Mutating an antibody Fv against a bacterial sorting domain protein

The target was a bacterial secretion system C-terminal sorting domain-containing protein.

Target sequence: MGQERIVIAAGADALTSGNKLLPQEFSMSEAYPNPFNSTTTLSVTLPHAAELNIRVFNIAGQQIAELADGTFGSGNHKITFDAAGLGSGLYFVRATVSEQPSQVQKVMLVR

Starting Fv: VH: EVQLLESGGDLIQPGGSLRLSCAASGVNLSKNELSWVRQAPGKGLEWVSIIFVTVFDMYADSVKGRFTISRDNSKNTLYLQMHSLRAEDTAVYYCARLGGGLPLGVWGKGTTVTVSS VL: DIVMTQSPSFLSASVGDRVTITCRASQGINNYLAWYQQKPGKAPKLLIQAAKKLQSGVPSRFSGSGSGTEFTLTISSLQPEDFATYYCQQDYSLVGTFGQGTKVEIK

Co-folded model of the target and the binder:
Amino acid sequence: MGQERIVIAAGADALTSGNKLLPQEFSMSEAYPNPFNSTTTLSVTLPHAAELNIRVFNIAGQQIAELADGTFGSGNHKITFDAAGLGSGLYFVRATVSEQPSQVQKVMLVR
Amino acid sequence: EVQLLESGGDLIQPGGSLRLSCAASGVNLSKNELSWVRQAPGKGLEWVSIIFVTVFDMYADSVKGRFTISRDNSKNTLYLQMHSLRAEDTAVYYCARLGGGLPLGVWGKGTTVTVSS
Amino acid sequence: DIVMTQSPSFLSASVGDRVTITCRASQGINNYLAWYQQKPGKAPKLLIQAAKKLQSGVPSRFSGSGSGTEFTLTISSLQPEDFATYYCQQDYSLVGTFGQGTKVEIK
Repeated sequence: MGQERIVIAAGADALTSGNKLLPQEFSMSEAYPNPFNSTTTLSVTLPHAAELNIRVFNIAGQQIAELADGTFGSGNHKITFDAAGLGSGLYFVRATVSEQPSQVQKVMLVR
Repeated sequence: EVQLLESGGDLIQPGGSLRLSCAASGVNLSKNELSWVRQAPGKGLEWVSIIFVTVFDMYADSVKGRFTISRDNSKNTLYLQMHSLRAEDTAVYYCARLGGGLPLGVWGKGTTVTVSS
Repeated sequence: DIVMTQSPSFLSASVGDRVTITCRASQGINNYLAWYQQKPGKAPKLLIQAAKKLQSGVPSRFSGSGSGTEFTLTISSLQPEDFATYYCQQDYSLVGTFGQGTKVEIK
């Protein structure tokens, strides 16, 4: 992803999160498609280079995939969950960035 | 500075109910994963329950159906509603933040629940 | 659930000793393993995450190693303040189970 208008985004939207004037946090898009039948894609936007970990869990809390783990540069990163070999059902995608609060979303696999 | 403070522990008879509270400061509970962990007298640590940022929670098998984890974002407070209490639920109950980048990096001081006839 | 087994359950040691505590997982957990220290009457304190990563403010005499199913916590030269109970915890699953603990006592 290009870093277009970072100055504009950083000046207004990137400095506001949950509390009125917080340090810039990472963002995670909703996975699309959802529901999905084979693959779904989400974006993670990092304001700075950081350690990024993205894991997928089933409803029992068991880890069934690791989609990212390591240092990622600033910018937008597209992450694909390929559910080959998995049964239909609800799964949880958990993204953690360095010391920031995690973000979790539900994705529905429909075969 | 993140601080967690539990309250609501008491002496209660088997079959009774109790609600524990965990007041948080320096952290926004609406954006954090939170957990209850307990420790019976002279015993090790036992995970009890976790609540995630979205409406999603999990429980240890030993408490499932009897305990309910919840939070009130307007009060920045985590709750553990306990029903049908048993002697084996006797423990110090800790509130802890399961870190986005840290496991249980922030713990409260604990509140004591004693279930006894 | 992933069962975490620590050994030894009890350890008697002197100041200055090298202490090693082992934690074994019932399945592979990659490096998703944390170590905690707990003193009597106190809440646990996180020492190490991701098997080897020391938390800020934790003395360098503490170190962690291992991956997969077998992990160790080492205290290179035991100090008086290190007499405590140590727990491992896996965070591979959302159900983060603990080992039973290892109590380190004064010899």

All structures and binding outcomes here were predicted from computed models, not measured.

1. H:K31R, H:N32Y and H:M58L were together predicted to boost binding, and became the working design. (H: and L: mark the antibody's heavy and light chains, each numbered sequentially; target residues have no prefix.) In CDR-H1, H:Lys31 had only grazed the target, whereas arginine formed a salt bridge with Glu25 and rested against Pro101. H:Tyr32 kept asparagine's contact with Pro101, and H:Leu58 in CDR-H2 kept Ala60 but gave up Gly61. Elsewhere, H:Phe56 gained contact with Ile59 and H:Leu102 with Arg94. The new charge pair plausibly helped, though no mutation was tested alone.

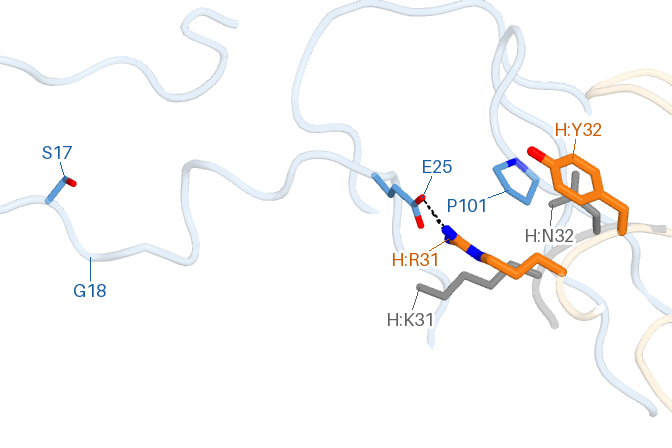
H:K31R and H:N32Y are shown near Glu25 and Pro101, with old side chains gray, new ones orange and target residues blue. Each close-up shows one of several predicted models, with close polar atoms joined by dashes; the text goes by what most predictions agree on, which may be fewer bonds.

2. H:G100M, L:K53R and L:Y92K scored below the working design and were dropped. In CDR-H3, methionine lost glycine's backbone hydrogen bond to Thr96, and neighboring H:Gly101 lost its bond to Arg94. In CDR-L3, L:Lys92 still touched Gln63 but lacked tyrosine's backbone bond to Arg55. Neither residue at L:53 made a lasting contact, so the missing backbone bonds seemed the likelier cause.

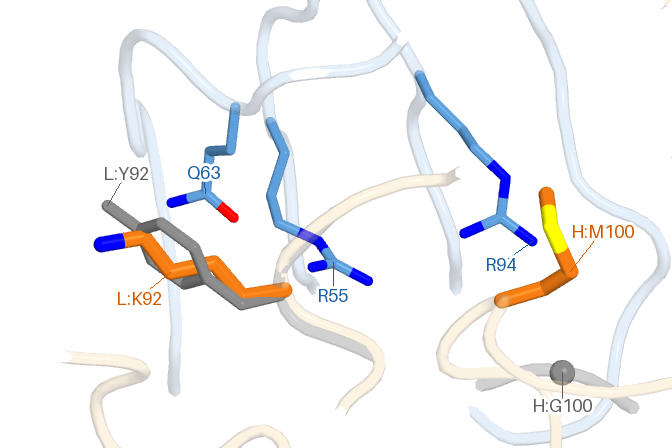
H:G100M and L:Y92K appear with Arg55, Gln63 and Arg94, the old binder overlaid on the new pose.

3. Three CDR-L3 mutations, L:D91G, L:S93L and L:L94W, were predicted to diminish binding greatly. L:Gly91 preserved the backbone bond to Arg55, but L:Leu93 traded serine's hydrogen bond to the Gly61 backbone for contact with Gln62. Tryptophan retained leucine's hold on Phe57 and Gly61 and also reached Phe92, Arg94 and Val104. Its bulk may have disturbed the heavy chain, since H:Leu58 left Ala60 and the backbone bond to Arg94 moved from H:Gly101 to H:Gly99.

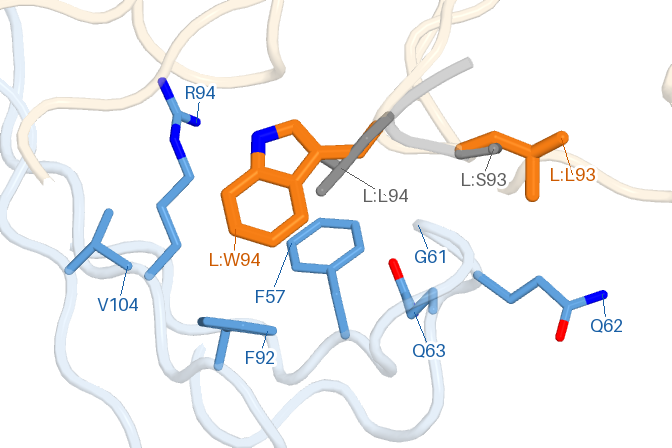
L:L94W and L:S93L are drawn among Phe57, Gly61, Gln62, Phe92, Arg94 and Val104.

4. With H:E33Y, H:G100N and L:Y32D, the Fv scored far below the working design. H:Glu33 had formed a salt bridge with Arg94 and a hydrogen bond with Ser102; tyrosine instead bonded to the backbone of Ser102 and Val104. H:Asn100 swapped Thr96 for the Ser98 backbone. In CDR-L1, L:Tyr32 had hydrogen-bonded to Asn53 and Glu66 while lying against Arg55, and aspartate offered only a salt bridge to Arg55. The pose shifted, and the new polar contacts apparently could not replace the old ones.

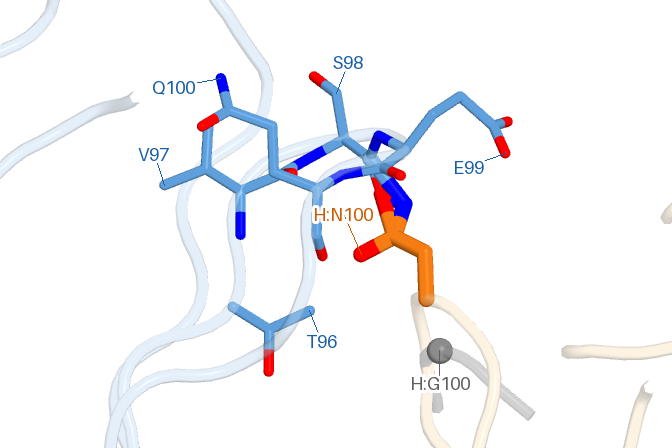
H:G100N is shown beside Thr96, Val97, Ser98 and Glu99.

5. The next step combined H:Y32N, H:L102R and L:Y32D, and was predicted to diminish binding sharply. H:Asn32 hardly reached Pro101, and H:Arg102 bonded to the Ser98 backbone instead of leaning on Arg94 as leucine had, perhaps avoiding a like charge. L:Asp32 again exchanged tyrosine's network for an Arg55 salt bridge. The Fv moved, and even the unmutated H:Glu33 lost its pairing with Arg94.

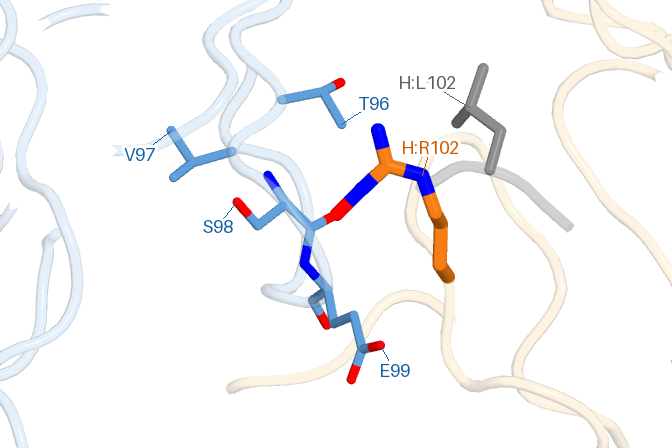
H:L102R appears near Thr96, Ser98 and Glu99, with the old binder superimposed on the new pose.

6. H:L58I, L:Y32F and L:L94I scored far below the working design. H:Ile58 lost Ala60 and merely brushed Gly61, while L:Ile94 reproduced leucine's contacts. L:Phe32 still lay against Arg55, but without a hydroxyl it could not bond to Asn53 or Glu66. This suggested that the ring alone was insufficient at that polar patch, although the change at H:58 may have contributed.

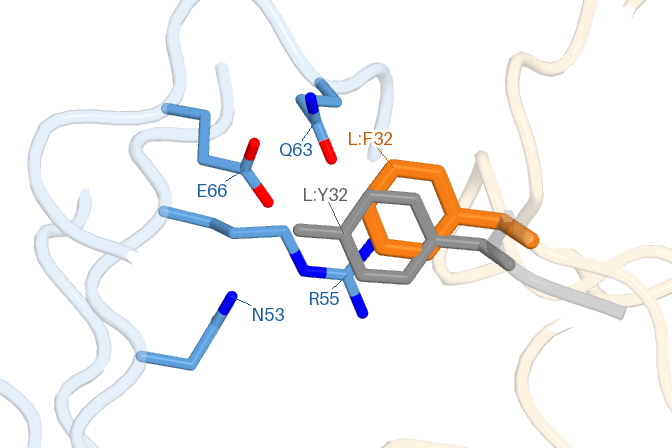
L:Y32F is drawn with Asn53, Arg55, Gln63 and Glu66.

7. Introducing H:R31K, H:E33P and H:L98M was predicted to diminish binding by a wide margin. H:Lys31 held the Glu25 salt bridge but let go of Pro101. Proline, with no carboxylate, lost the Arg94 bridge and scarcely met Ser102. H:Met98 lacked even leucine's faint contact with Arg94, and H:Leu102 came away too, so the weakened grip on that arginine was a likely cause.

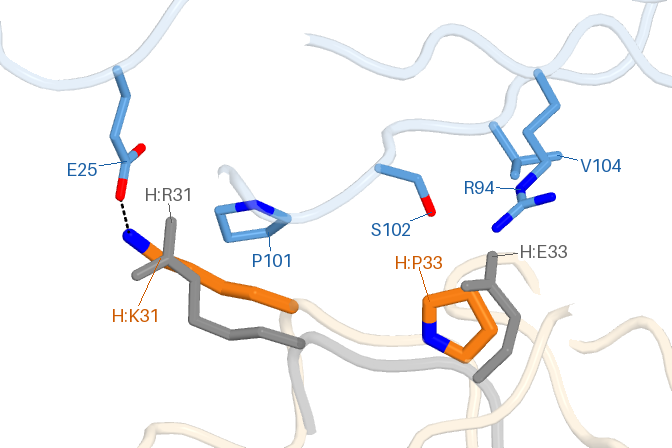
H:R31K and H:E33P are shown with Glu25, Arg94, Pro101 and Ser102.

8. A variant carrying H:R31K, H:E33D and H:G100R scored below the working design. Lysine and aspartate both kept their predecessors' contacts. H:Arg100 gave up the Thr96 backbone bond for a salt bridge with Asp69 and contact with Ser98, while H:Thr54 settled against Val104. The contacts did not readily explain the decline.

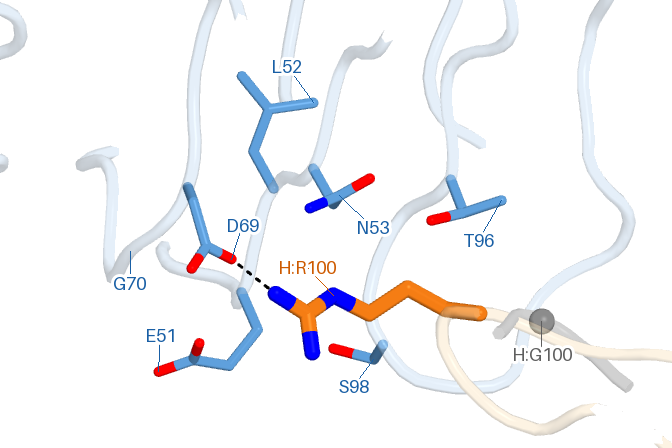
H:G100R appears among Asn53, Asp69, Thr96 and Ser98.

9. H:Y32F, L:Y32F and L:L94W were predicted to diminish binding substantially. In a shifted pose, H:Phe32 no longer held Pro101, and L:Phe32 again lacked the bonds to Asn53 and Glu66. L:Trp94 added Phe92 and Arg94 to leucine's partners, but as in step 3, its wider reach did not rescue the combination.

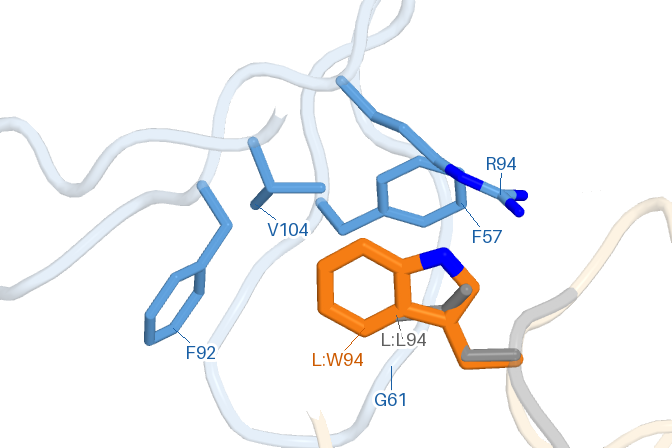
L:L94W is shown with Phe57, Gly61, Phe92 and Arg94, the old binder laid over the new pose.

10. H:T54V, H:G101Y and L:D91T scored above the working design, and all three were carried forward. In CDR-H2, H:Thr54 had only skimmed Val104; valine, similar in shape but nonpolar, nestled against Phe92 and Val104, and H:Val53 joined it at Val104. H:Tyr101 lay against Asn53 and Asp69 and hydrogen-bonded to the latter. Its former backbone bond to Arg94 was lost, but H:Gly99 made one instead, and H:Glu33 packed closer to that arginine. L:Thr91 kept the backbone bond to Arg55. Better hydrophobic matching and the added ring were both plausible contributors.

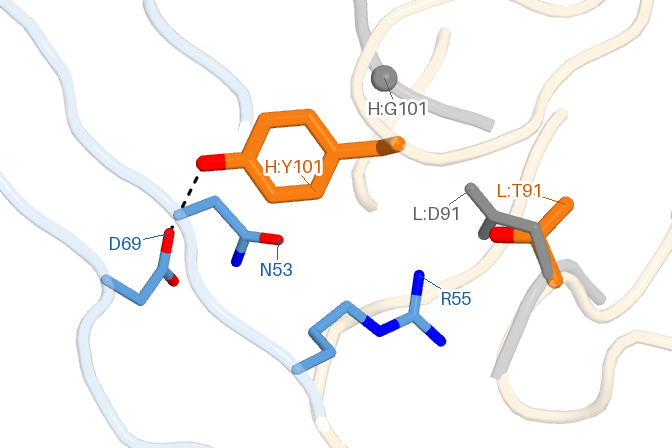
H:G101Y and L:D91T are drawn beside Asn53, Arg55 and Asp69.

11. Against this updated working design, H:Y32I, H:V54L and L:T91D were predicted to diminish binding. H:Ile32 lost Pro101, and H:Leu54 lost Phe92 and Val104, hinting that shape mattered there as well as hydrophobicity. Aspartate at L:91 left the Arg55 backbone bond intact. Elsewhere, the framework residue L:Gln49 lost a hydrogen bond to Glu99.

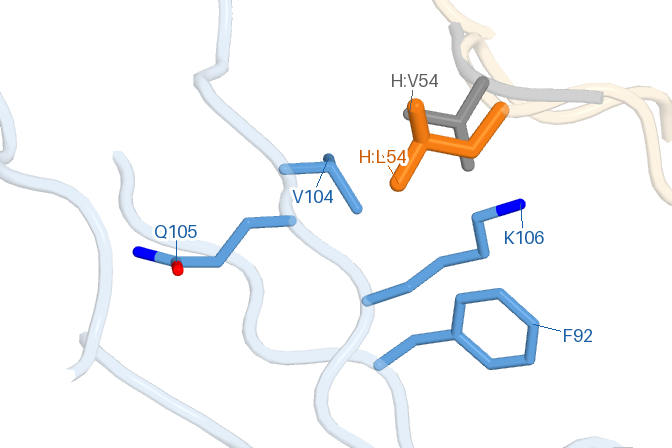
H:V54L appears near Phe92, Val104, Gln105 and Lys106.

12. The combination of L:N30H, L:Y32E and L:V95L scored far below the working design. L:Asn30 and L:Val95 had made only glancing contacts, which their replacements lost. L:Glu32 formed a salt bridge with Arg55, but forfeited tyrosine's hydrogen bonds and placed a negative charge near Glu66, where repulsion probably offset the new pairing. H:Phe52 and H:Val53 also lifted off Val104.

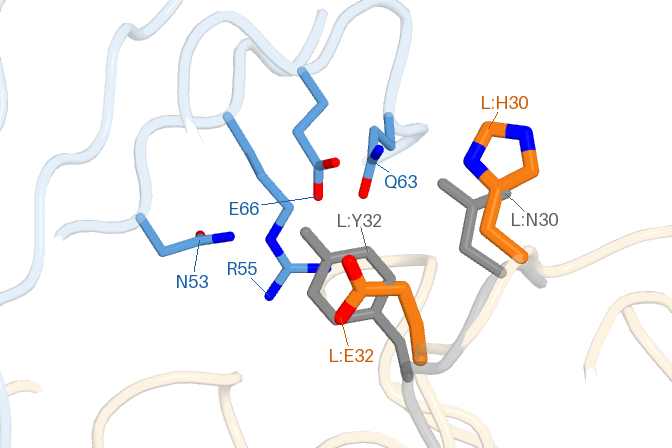
L:Y32E and L:N30H are shown with Asn53, Arg55, Gln63 and Glu66.

13. H:G100F, L:Y92H and L:S93R scored about level with the working design and were not kept. H:Phe100 preserved the backbone bond that glycine by now made to Arg94, added one to Thr96, and spread across Glu51 to Asn53 and Thr96 to Ser98. L:His92 matched tyrosine's contacts, whereas L:Arg93 exchanged the Gly61 hydrogen bond for contact with Gln62. That loss, with others at Ala60 and Glu99, may have cancelled the extra packing.

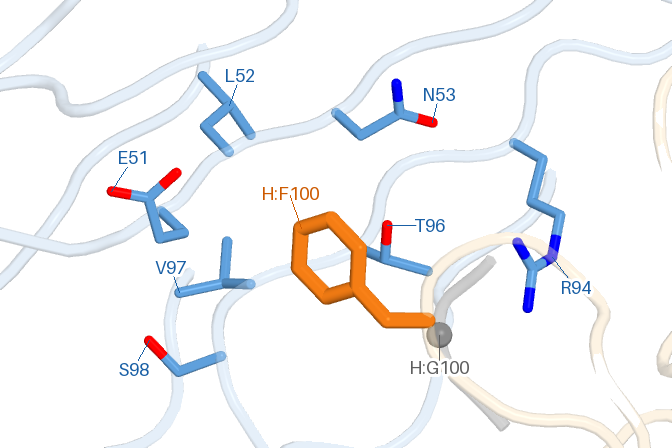
H:G100F is drawn among Glu51, Asn53, Arg94, Thr96 and Ser98.

14. With H:Y101K, L:N31R and L:L94I, predicted binding was essentially unchanged, so the working design stood. H:Lys101 stayed against Asn53, replaced tyrosine's hydrogen bond to Asp69 with a salt bridge, and gained a backbone bond to Arg55. L:Arg31 paired with Glu66 and Asp69, where asparagine had hardly engaged. L:Ile94 again mimicked leucine, while H:Val53 lost Val104. The new salt bridges brought no net gain, possibly because charged groups must shed water to pair.

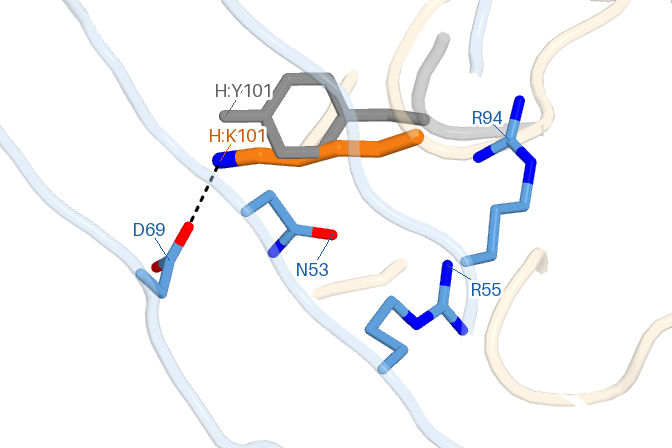
H:Y101K appears with Asn53, Arg55, Asp69 and Arg94.

15. This step tried H:E33Y, H:F56Y and L:S93T, which were predicted to diminish binding. H:Tyr33 touched Val104 but lost glutamate's bonds to Arg94 and Ser102. H:Tyr56 kept Ile59 but not Phe92, perhaps because a hydroxyl suited that nonpolar surface poorly. L:Thr93 met Gln62 instead of bonding to Gly61. The pose also shifted, making the losses hard to separate.

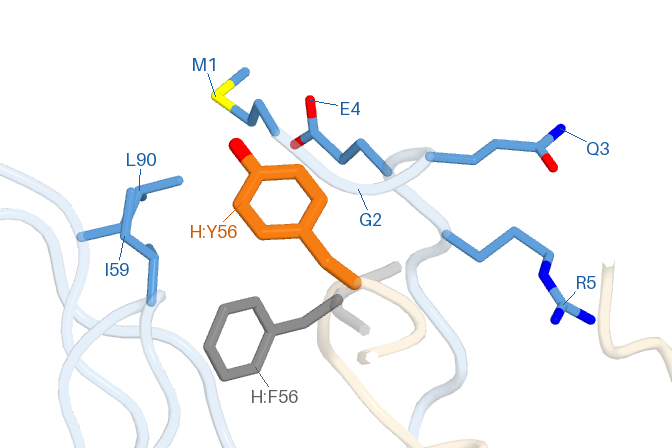
H:F56Y is shown near Ile59, Leu90 and the target's N-terminal residues.

16. H:Y32E, H:E33R and L:N30D scored far below the working design. H:Glu32 retained only a trace of the Pro101 contact, and H:Arg31 lost its own. H:Arg33 still bonded to Ser102 but set a positive charge beside Arg94, while L:Asp30 put a negative one near Glu66, which asparagine had just brushed. Repulsion on both chains, together with the missing salt bridge, was a likely explanation.

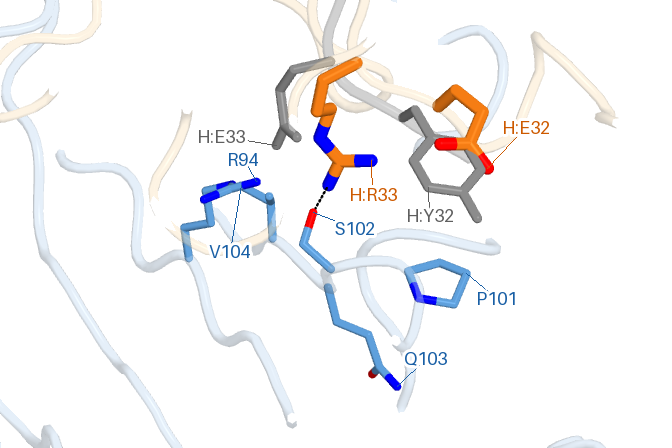
H:E33R and H:Y32E are drawn with Arg94, Pro101 and Ser102, the old binder overlaid on the new pose.

The best design overall came from step 10 and carried H:K31R, H:N32Y, H:T54V, H:M58L, H:G101Y and L:D91T. It scored above the starting Fv, and its interface was modeled with confidence.

Final Fv: VH: EVQLLESGGDLIQPGGSLRLSCAASGVNLSRYELSWVRQAPGKGLEWVSIIFVVVFDLYADSVKGRFTISRDNSKNTLYLQMHSLRAEDTAVYYCARLGGYLPLGVWGKGTTVTVSS VL: DIVMTQSPSFLSASVGDRVTITCRASQGINNYLAWYQQKPGKAPKLLIQAAKKLQSGVPSRFSGSGSGTEFTLTISSLQPEDFATYYCQQTYSLVGTFGQGTKVEIK

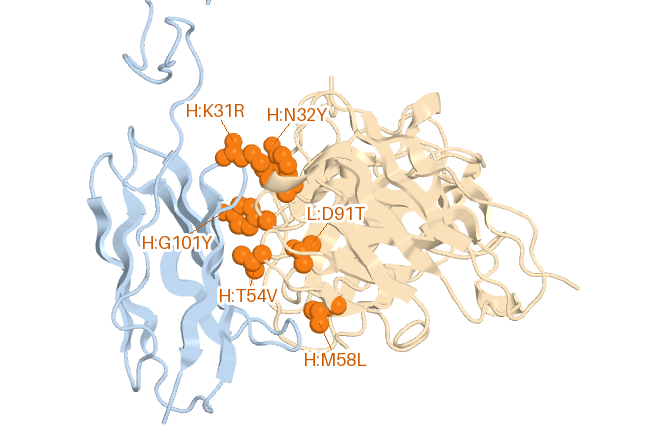
The final complex is shown with the target pale blue, the binder pale orange and side chains that differ from the start as orange spheres.

Because mutations always came in groups, the preferences at single positions remained inferences. The predictions most consistently favored tyrosine at L:32, with its ring against Arg55 and its hydroxyl serving Asn53 and Glu66, and glutamate at H:33, paired with Arg94 and Ser102. Every variant that replaced either scored lower, even with phenylalanine or aspartate as the close substitute.

Around these anchors, the predictions favored arginine at H:31 for Glu25, tyrosine at H:32 over Pro101, and a nonpolar CDR-H2 face, including H:Val54, H:Phe56 and H:Leu58, across Ile59, Ala60, Phe92 and Val104. They also favored a partner for Asp69 at H:101, either tyrosine or possibly lysine, and leucine at H:102 against Phe57 and Arg94. CDR-L3 relied largely on backbone hydrogen bonds to Arg55 and Gly61, with leucine, or perhaps isoleucine, at L:94 against Phe57.

The predictions disfavored acidic residues near Glu66, basic ones near Arg94, and combinations containing tryptophan at L:94. No variant with a larger residue at H:100 beat glycine, and added packing or salt bridges never made up for losing either anchor.